# Side-chain replacements in a minibinder against a bacterial SnoaL-like protein

The target is a bacterial SnoaL-like domain-containing protein.

Target sequence: MTTDRNDAERIYRLWDEALGNKDLEAALALYASEASIESPLVQHLMQTREGIVRGKDALREFITLVFRTNPPQRKRFKQGFFSDGRVLTWEYPRQSPEGDQMDLVEIMEIEDGLIRRHRVYWGWYALNVLREG

Starting binder sequence: HSEAEREEEEEQFRELREIYEAAKRVAEKFKDEDPRLARAAEAVAAITEYYLEVNKIPAPALFEFLRRDYERFLEKLR

Modelled complex:
């Protein structure tokens, strides 16, 4: 029997697993059909003014580009997550392949066991990595 | 649809292939001496390769951004 907090833990775990394996279908399965992703990375990879993709087709395009452009292995520091059952959020500091510290916050709004809205915030050093590389 | 539109699309795919090839060359040429430039070029190559594989022209804003990168890459190759 799933509770709201069980959904958040499940999404946290499965999302991390899908991205680590570059499993496109597993990642997409976590999102609602009208879900959105907002991120500096959306703006960077797709050059949209608002940095937002919405709907399964746009999500597929974005996540495919993410998987194609990310290095196969990145050093990550696992931190756990926070959730009230409807909102899931966590920090995960990472290092780029060049050793630059990248600090990100992931926020997911969960509805009916699926990600409805996904926002990613990048710290200043992470933005510098995008601008220079 | 129109003959002009088909001609334009064919030219855009040719441009995309040229950007892809330049990005690949920069990535290889600079992988040791400028790893940040090489990684940026690898990303451009990966993006262009995707659109070539799915036979789709990128949205205008992205295409213009790729053209700017292409110009920088040509400078680095000379």
């Amino acid at each position: 029997m799933t509770t709201d907090r069980n959904d958040a833990e499940r999404i946290y775990r499965l999302w991390d697993e899908a991205l680590g394996n570059k499993d496109l279908e597993a990642a997409l399965a976590l999102y609602a059909s009208e879900a959105s992703i907002e991120s500096p990375l959306v703006q960077h990879l797709m050059q949209t003014r608002e940095g937002i993709v919405r709907g399964k087709d746009a999500l597929r395009e974005f996540i495919t580009l993410v998987f194609r452009t990310n290095p196969p292995q990145r050093k990550r520091f696992k931190q756990g997550f926070f959730s009230d059952g409807r909102v899931l959020t966590w920090e995960y500091p990472r290092q780029s392949p060049e050793g630059d510290q990248m600090d990100l916050v992931e926020i997911m709004e969960i509805e009916d066991g699926l990600i409805r809205r996904h926002r990613v915030y990048w710290g200043w050093y992470a933005l510098n990595v995008l601008r220079e590389g | 649809h129109s003959e002009a539109e088909r001609e334009e699309e064919e030219e855009q795919f040719r441009e995309l292939r040229e950007i892809y090839e330049a990005a690949k060359r920069v990535a290889e040429k600079f992988k040791d001496e400028d790893p940040r430039l090489a990684r940026a070029a690898e990303a451009v190559a990966a993006i262009t390769e995707y659109y070539l594989e799915v036979n789709k022209i990128p949205a205008p804003a992205l295409f213009e951004f790729l053209r700017r990168d292409y110009e920088r890459f040509l400078e680095k190759l000379r």

All structures and outcomes below are computed rather than measured, and real binding may differ.

## 1. Candidate A43G/Y50L

The A43G/Y50L replacement greatly reduces predicted affinity relative to the starting design. Before the change, both residues face the target from the binder's second helix: A43 rests against target T69, and Y50 lies across target E61, T64, L65 and R68. Afterwards, the binder cannot be placed reliably. Leucine may cover too little of the tyrosine's patch, and glycine may loosen the helix, but their effects cannot be separated. The starting sequence remains the working design.

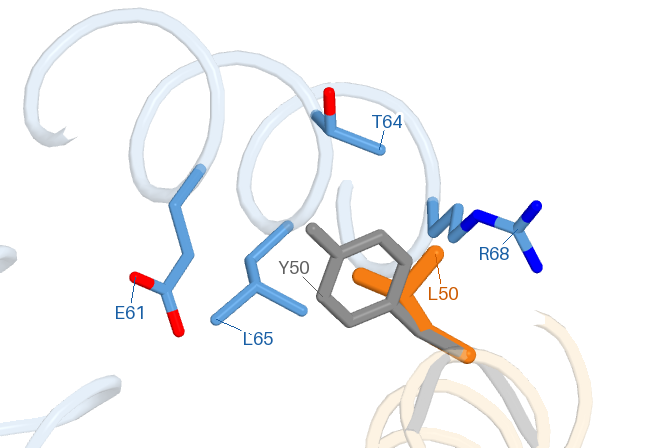
Y50L overlaid on the earlier pose, with the old side chain in gray, the new one in orange and target E61, T64, L65 and R68 in blue. Throughout, dashed lines are the polar contacts of just the one model drawn; the description keeps to bonds found in a majority of the models.

## 2. Candidate E15R/R25E

E15R/R25E leaves the design a much weaker predicted binder. Both positions lie in the binder's first helix and make no consistent contact with the target, yet the candidate has no dependable binding mode. The contacts do not explain this result, although the two charge reversals might disturb interactions within the binder. Neither is kept.

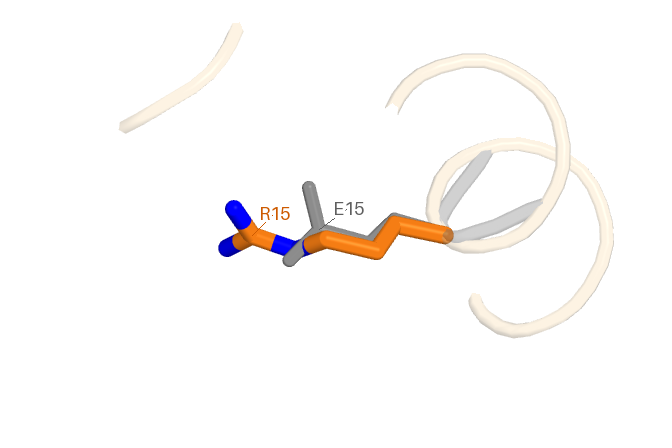
E15R overlaid on the earlier pose, with no target residue near enough to be shown.

## 3. Candidate P35R/A43E

Predicted binding after P35R/A43E is much stronger. Both replacements are in the second helix, where binder position 35 only grazes target E98, whether as proline or arginine. At binder position 43, alanine touches only target T69, whereas glutamate reaches H44, L45 and T69 and forms a hydrogen bond to H44. Elsewhere, binder R36 loses its salt bridge to target E132.

The longer reach and new polar contact of E43 offer a plausible explanation for the gain, although a contribution from R35 cannot be excluded. The candidate becomes the working design, with both replacements carried forward.

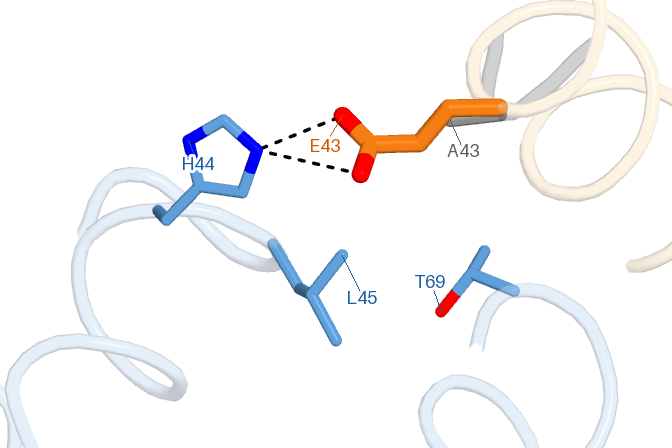
A43E with target H44, L45 and T69.

## 4. Candidate E49W

With E49W on the binder, predicted binding is far down against the working design. E49, in the second helix, makes only marginal contact with target R68, and the tryptophan variant has no well-defined position on the target. Glutamate may help by placing negative charge near the arginine, or the bulky indole may crowd the edge of the interface. E49 is retained.

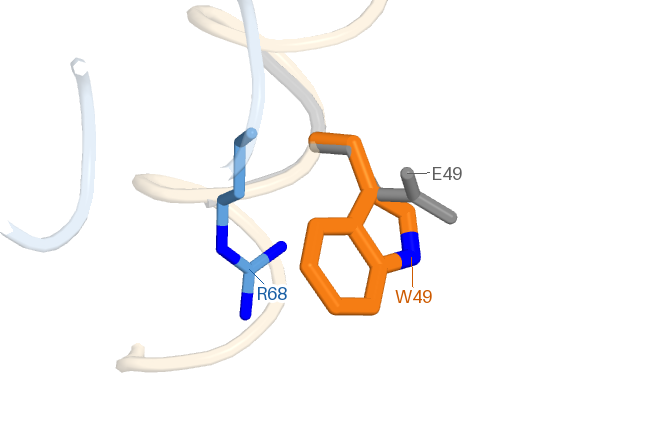
E49W overlaid on the earlier pose, beside target R68.

## 5. Candidate Y51H/K56H

The Y51H/K56H replacement sharply lowers modelled affinity. In the working design, both binder residues engage target E61: Y51 through a hydrogen bond from the second helix, and K56 through a salt bridge from the following loop. The candidate yields no trustworthy complex. Histidine is shorter than either residue and mostly uncharged at neutral pH, so it may serve the carboxylate poorly from either position. The loss cannot be assigned to one replacement, and both are discarded.

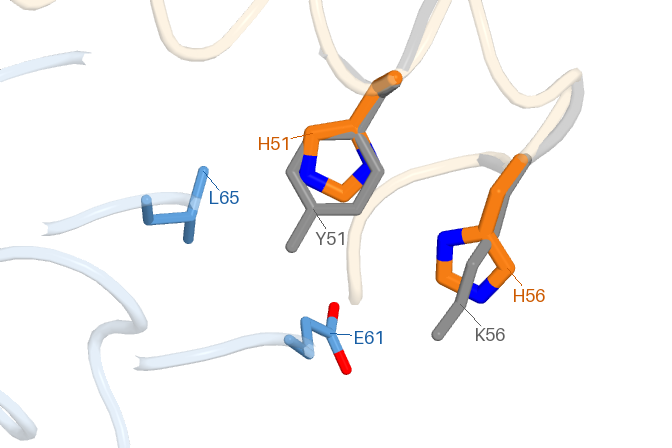
Y51H/K56H overlaid on the earlier pose, with target E61 and L65.

## 6. Candidate R35G/F65W

R35G/F65W leaves the design about as good a binder in the prediction. Binder position 35 stays at the fringe of target E98. In the third helix, binder F65 lies against target Q47, and tryptophan keeps that contact while extending to target H44. The added contact brings no net benefit, which suggests either that both replacements matter little or that their effects cancel. The working design keeps R35 and F65.

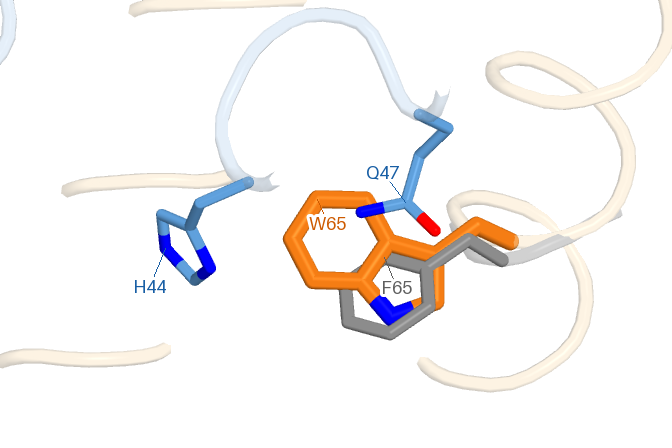
F65W with target H44 and Q47.

## 7. Candidate A46L

Computed binding after A46L is much weaker. Binder A46 sits in the second helix with its methyl group against target R68, and with leucine there the placement of the binder becomes uncertain. Leucine generally suits helices, so size is the likelier problem: where alanine already meets the target, a larger side chain may hold the two surfaces apart. A46 stays.

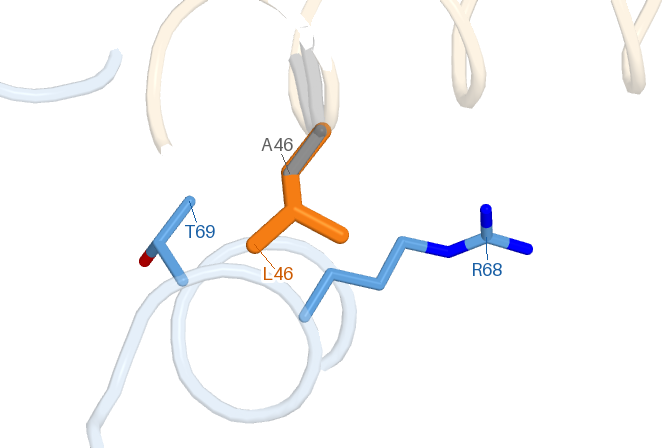
A46L overlaid on the earlier pose, with target R68 and T69.

## 8. Candidate K56Y

With K56Y on the binder, expected binding falls far below that of the working design. The replacement removes the loop lysine that pairs with target E61, and no reliable bound arrangement emerges. Tyrosine can donate a hydrogen bond but carries no positive charge, so loss of the salt bridge is a reasonable explanation. Because binder Y51 is unchanged here, altering position 56 is enough by itself to cause a large predicted loss. The replacement is not kept.

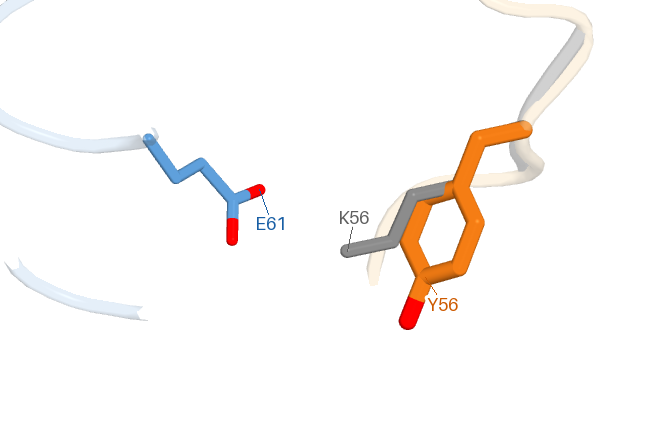
K56Y overlaid on the earlier pose, beside target E61.

## 9. Candidate K56F

The K56F replacement greatly reduces predicted affinity. Phenylalanine offers target E61 neither the charge of lysine nor a hydrogen-bond donor, and the binder again lacks a settled position. Tyrosine, phenylalanine and the earlier histidine pair all fare poorly, consistent with a need for a flexible, positively charged side chain in this loop. The working design keeps K56.

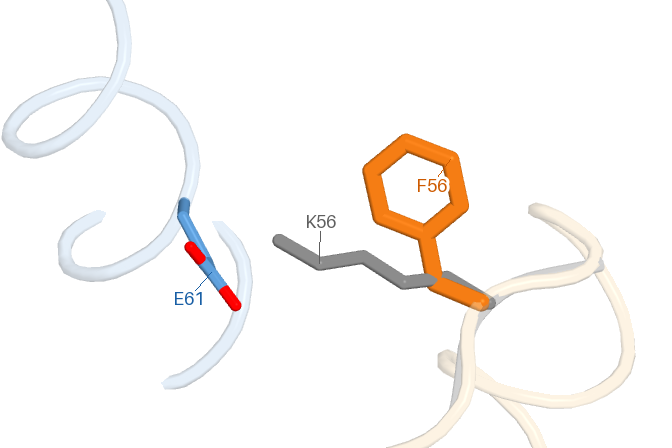
K56F overlaid on the earlier pose, beside target E61.

## 10. Candidate E43M

E43M leaves the design a weaker predicted binder. From the second helix, methionine still fits against target H44, L45 and T69, but the hydrogen bond that glutamate makes to H44 is gone. Since the same neighbours remain in contact, the comparison suggests that the carboxylate contributes something beyond filling space. E43 is retained.

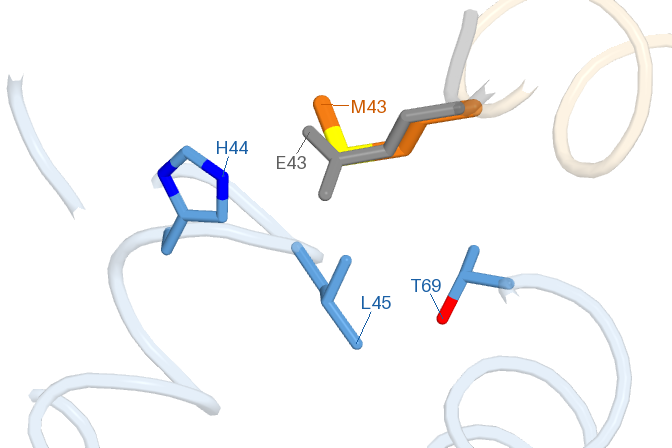
E43M with target H44, L45 and T69.

## 11. Candidate R35P/Y50F

Modelled binding after R35P/Y50F is much weaker. In the working design, binder R35 only brushes target E98, while binder Y50 spans target E61, T64, L65 and R68. The candidate's complex is too uncertain for new contacts to be assigned.

The starting design forms an interface with proline at position 35, which points tentatively to the loss of the tyrosine hydroxyl. However, no hydrogen bond to the target is seen for Y50, and Y50F is not tested alone, so the cause remains open. Neither replacement is carried forward.

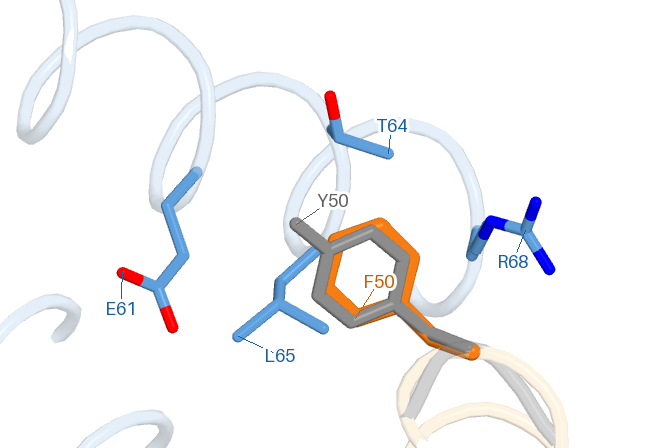
Y50F overlaid on the earlier pose, with target E61, T64, L65 and R68.

## 12. Candidate Y50Q

With Y50Q on the binder, predicted binding drops steeply against the working design. The tyrosine's contacts with target E61, T64, L65 and R68 give way to an unresolved binding mode. Glutamine has a polar end but lacks the broad ring that lies along this target helix. Together with the paired leucine and phenylalanine candidates, the result suggests that the patch suits an aromatic surface with a polar tip, although only glutamine is tested in isolation. Y50 stays.

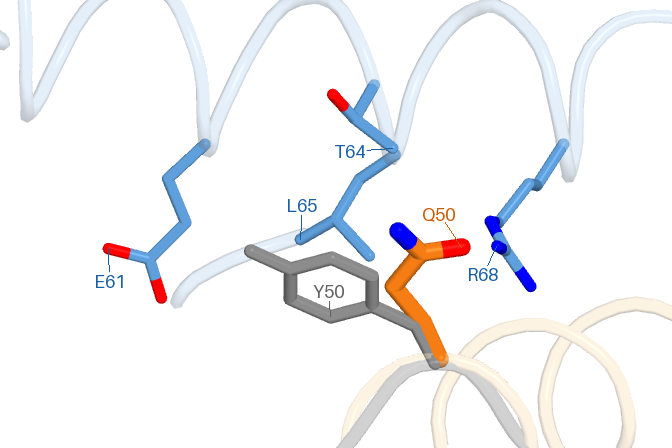
Y50Q overlaid on the earlier pose, with target E61, T64, L65 and R68.

## 13. Candidate F65K

The F65K replacement enhances predicted affinity for the target. Like phenylalanine, lysine at this third-helix position rests against target Q47, and it gains no hydrogen bond or salt bridge to the target. The contacts alone therefore do not account for the improvement. One possibility is that a flexible chain with a charged end suits the surroundings of this polar loop residue better than an aromatic ring, which would also fit the lack of gain in the candidate containing F65W. F65K joins the working design.

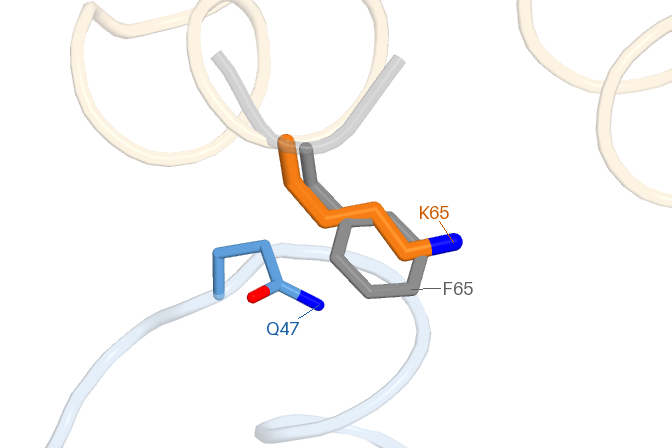
F65K beside target Q47.

## 14. Candidate I47R/L62M

I47R/L62M leaves the design a far weaker binder in the prediction. In the working design, I47 on the binder's second helix makes a nonpolar contact with target L65; arginine exchanges this for a hydrogen bond to target H44. On the third helix, binder M62 preserves the contacts of L62 with target M46 and Q47. Elsewhere, binder Y51 loses its packing against target E61.

A long, charged side chain at a hydrophobic contact may cost more than its hydrogen bond returns, though methionine could share responsibility. Both replacements are dropped.

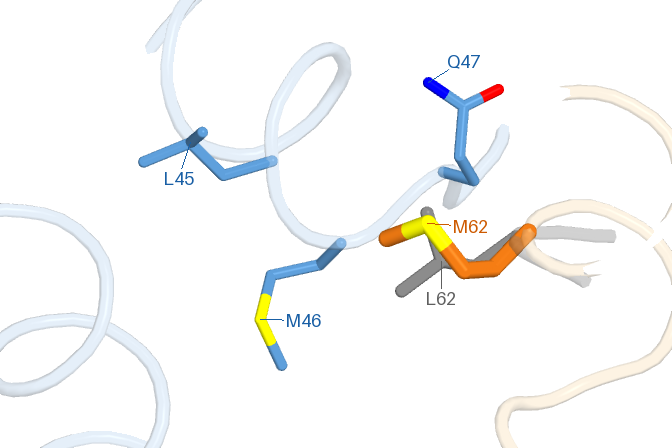
L62M with target L45, M46 and Q47.

## 15. Candidate E43T

Expected binding after E43T is weaker. Threonine at this second-helix position touches only target T69, giving up the contacts with target H44 and L45 and the hydrogen bond to H44. It is polar but apparently too short, whereas methionine has the length without the hydrogen bond. The two results suggest that glutamate is favored because it supplies both, and it remains in the working design.

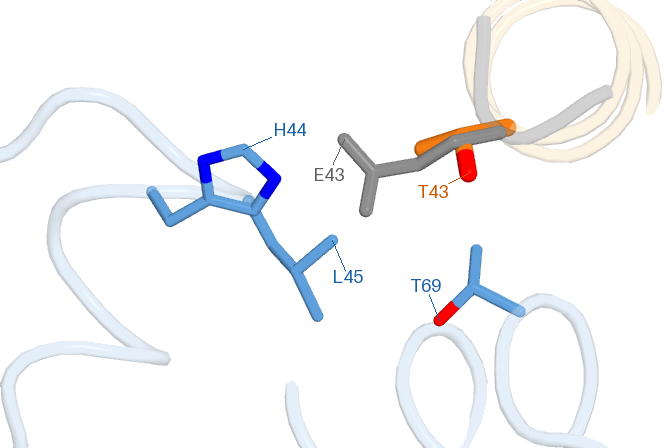
E43T with target H44, L45 and T69.

## 16. Candidate E18K

With E18K on the binder, predicted binding is roughly level with the working design. Position 18 lies in the first helix, and neither glutamate nor lysine makes a lasting contact with the target, which probably explains the tolerance. The contrast with E15R/R25E shows that this tolerance cannot be assumed for the whole helix. E18K is not carried forward.

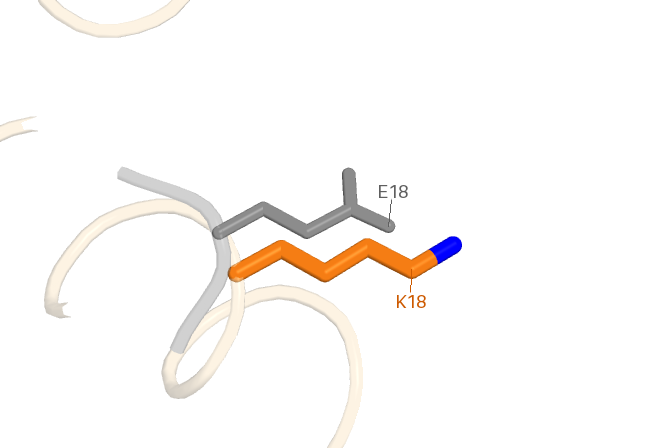
E18K, with no target residue near enough to be shown.

## Final design and the preferences of the target

The best design is candidate 13, which carries P35R/A43E/F65K and is predicted to bind much more strongly than the starting design, with a confidently modelled interface.

Final binder sequence: HSEAEREEEEEQFRELREIYEAAKRVAEKFKDEDRRLARAAEEVAAITEYYLEVNKIPAPALFEKLRRDYERFLEKLR

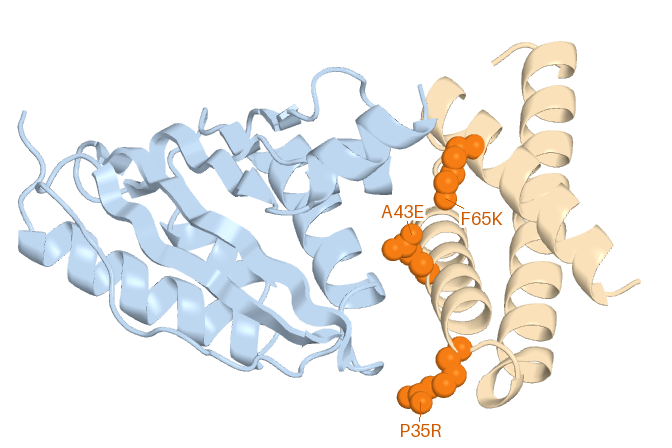
The final complex, with the target in pale blue, the binder in pale orange and the side chains changed by P35R/A43E/F65K as orange spheres.

The predictions favor a binder whose second helix carries most of the interface. Tyrosine at binder position 50 covers target E61, T64, L65 and R68, supported by a small residue at position 46 against target R68 and, probably, a hydrophobic one at position 47 against target L65. Binder position 43 does best with glutamate, which reaches target H44, L45 and T69 and hydrogen-bonds to H44.

Complementary polar groups surround this core. Target E61 takes a salt bridge from binder K56 and a hydrogen bond from binder Y51. Binder R36, R39 and E53 pair with target D100, E98 and R68, respectively, although these pairs are not varied. On the third helix, binder L62 meets target M46 and Q47, while binder A61 and K65 also touch Q47, with lysine preferred to phenylalanine at position 65.

The predictions disfavor added bulk at binder position 46, tryptophan at 49, loss of the tyrosine at 50, aromatic residues at 56, and short or nonpolar side chains at 43. They also disfavor the pairs I47R/L62M and E15R/R25E, so neither a new hydrogen bond nor distance from the interface makes a replacement safe.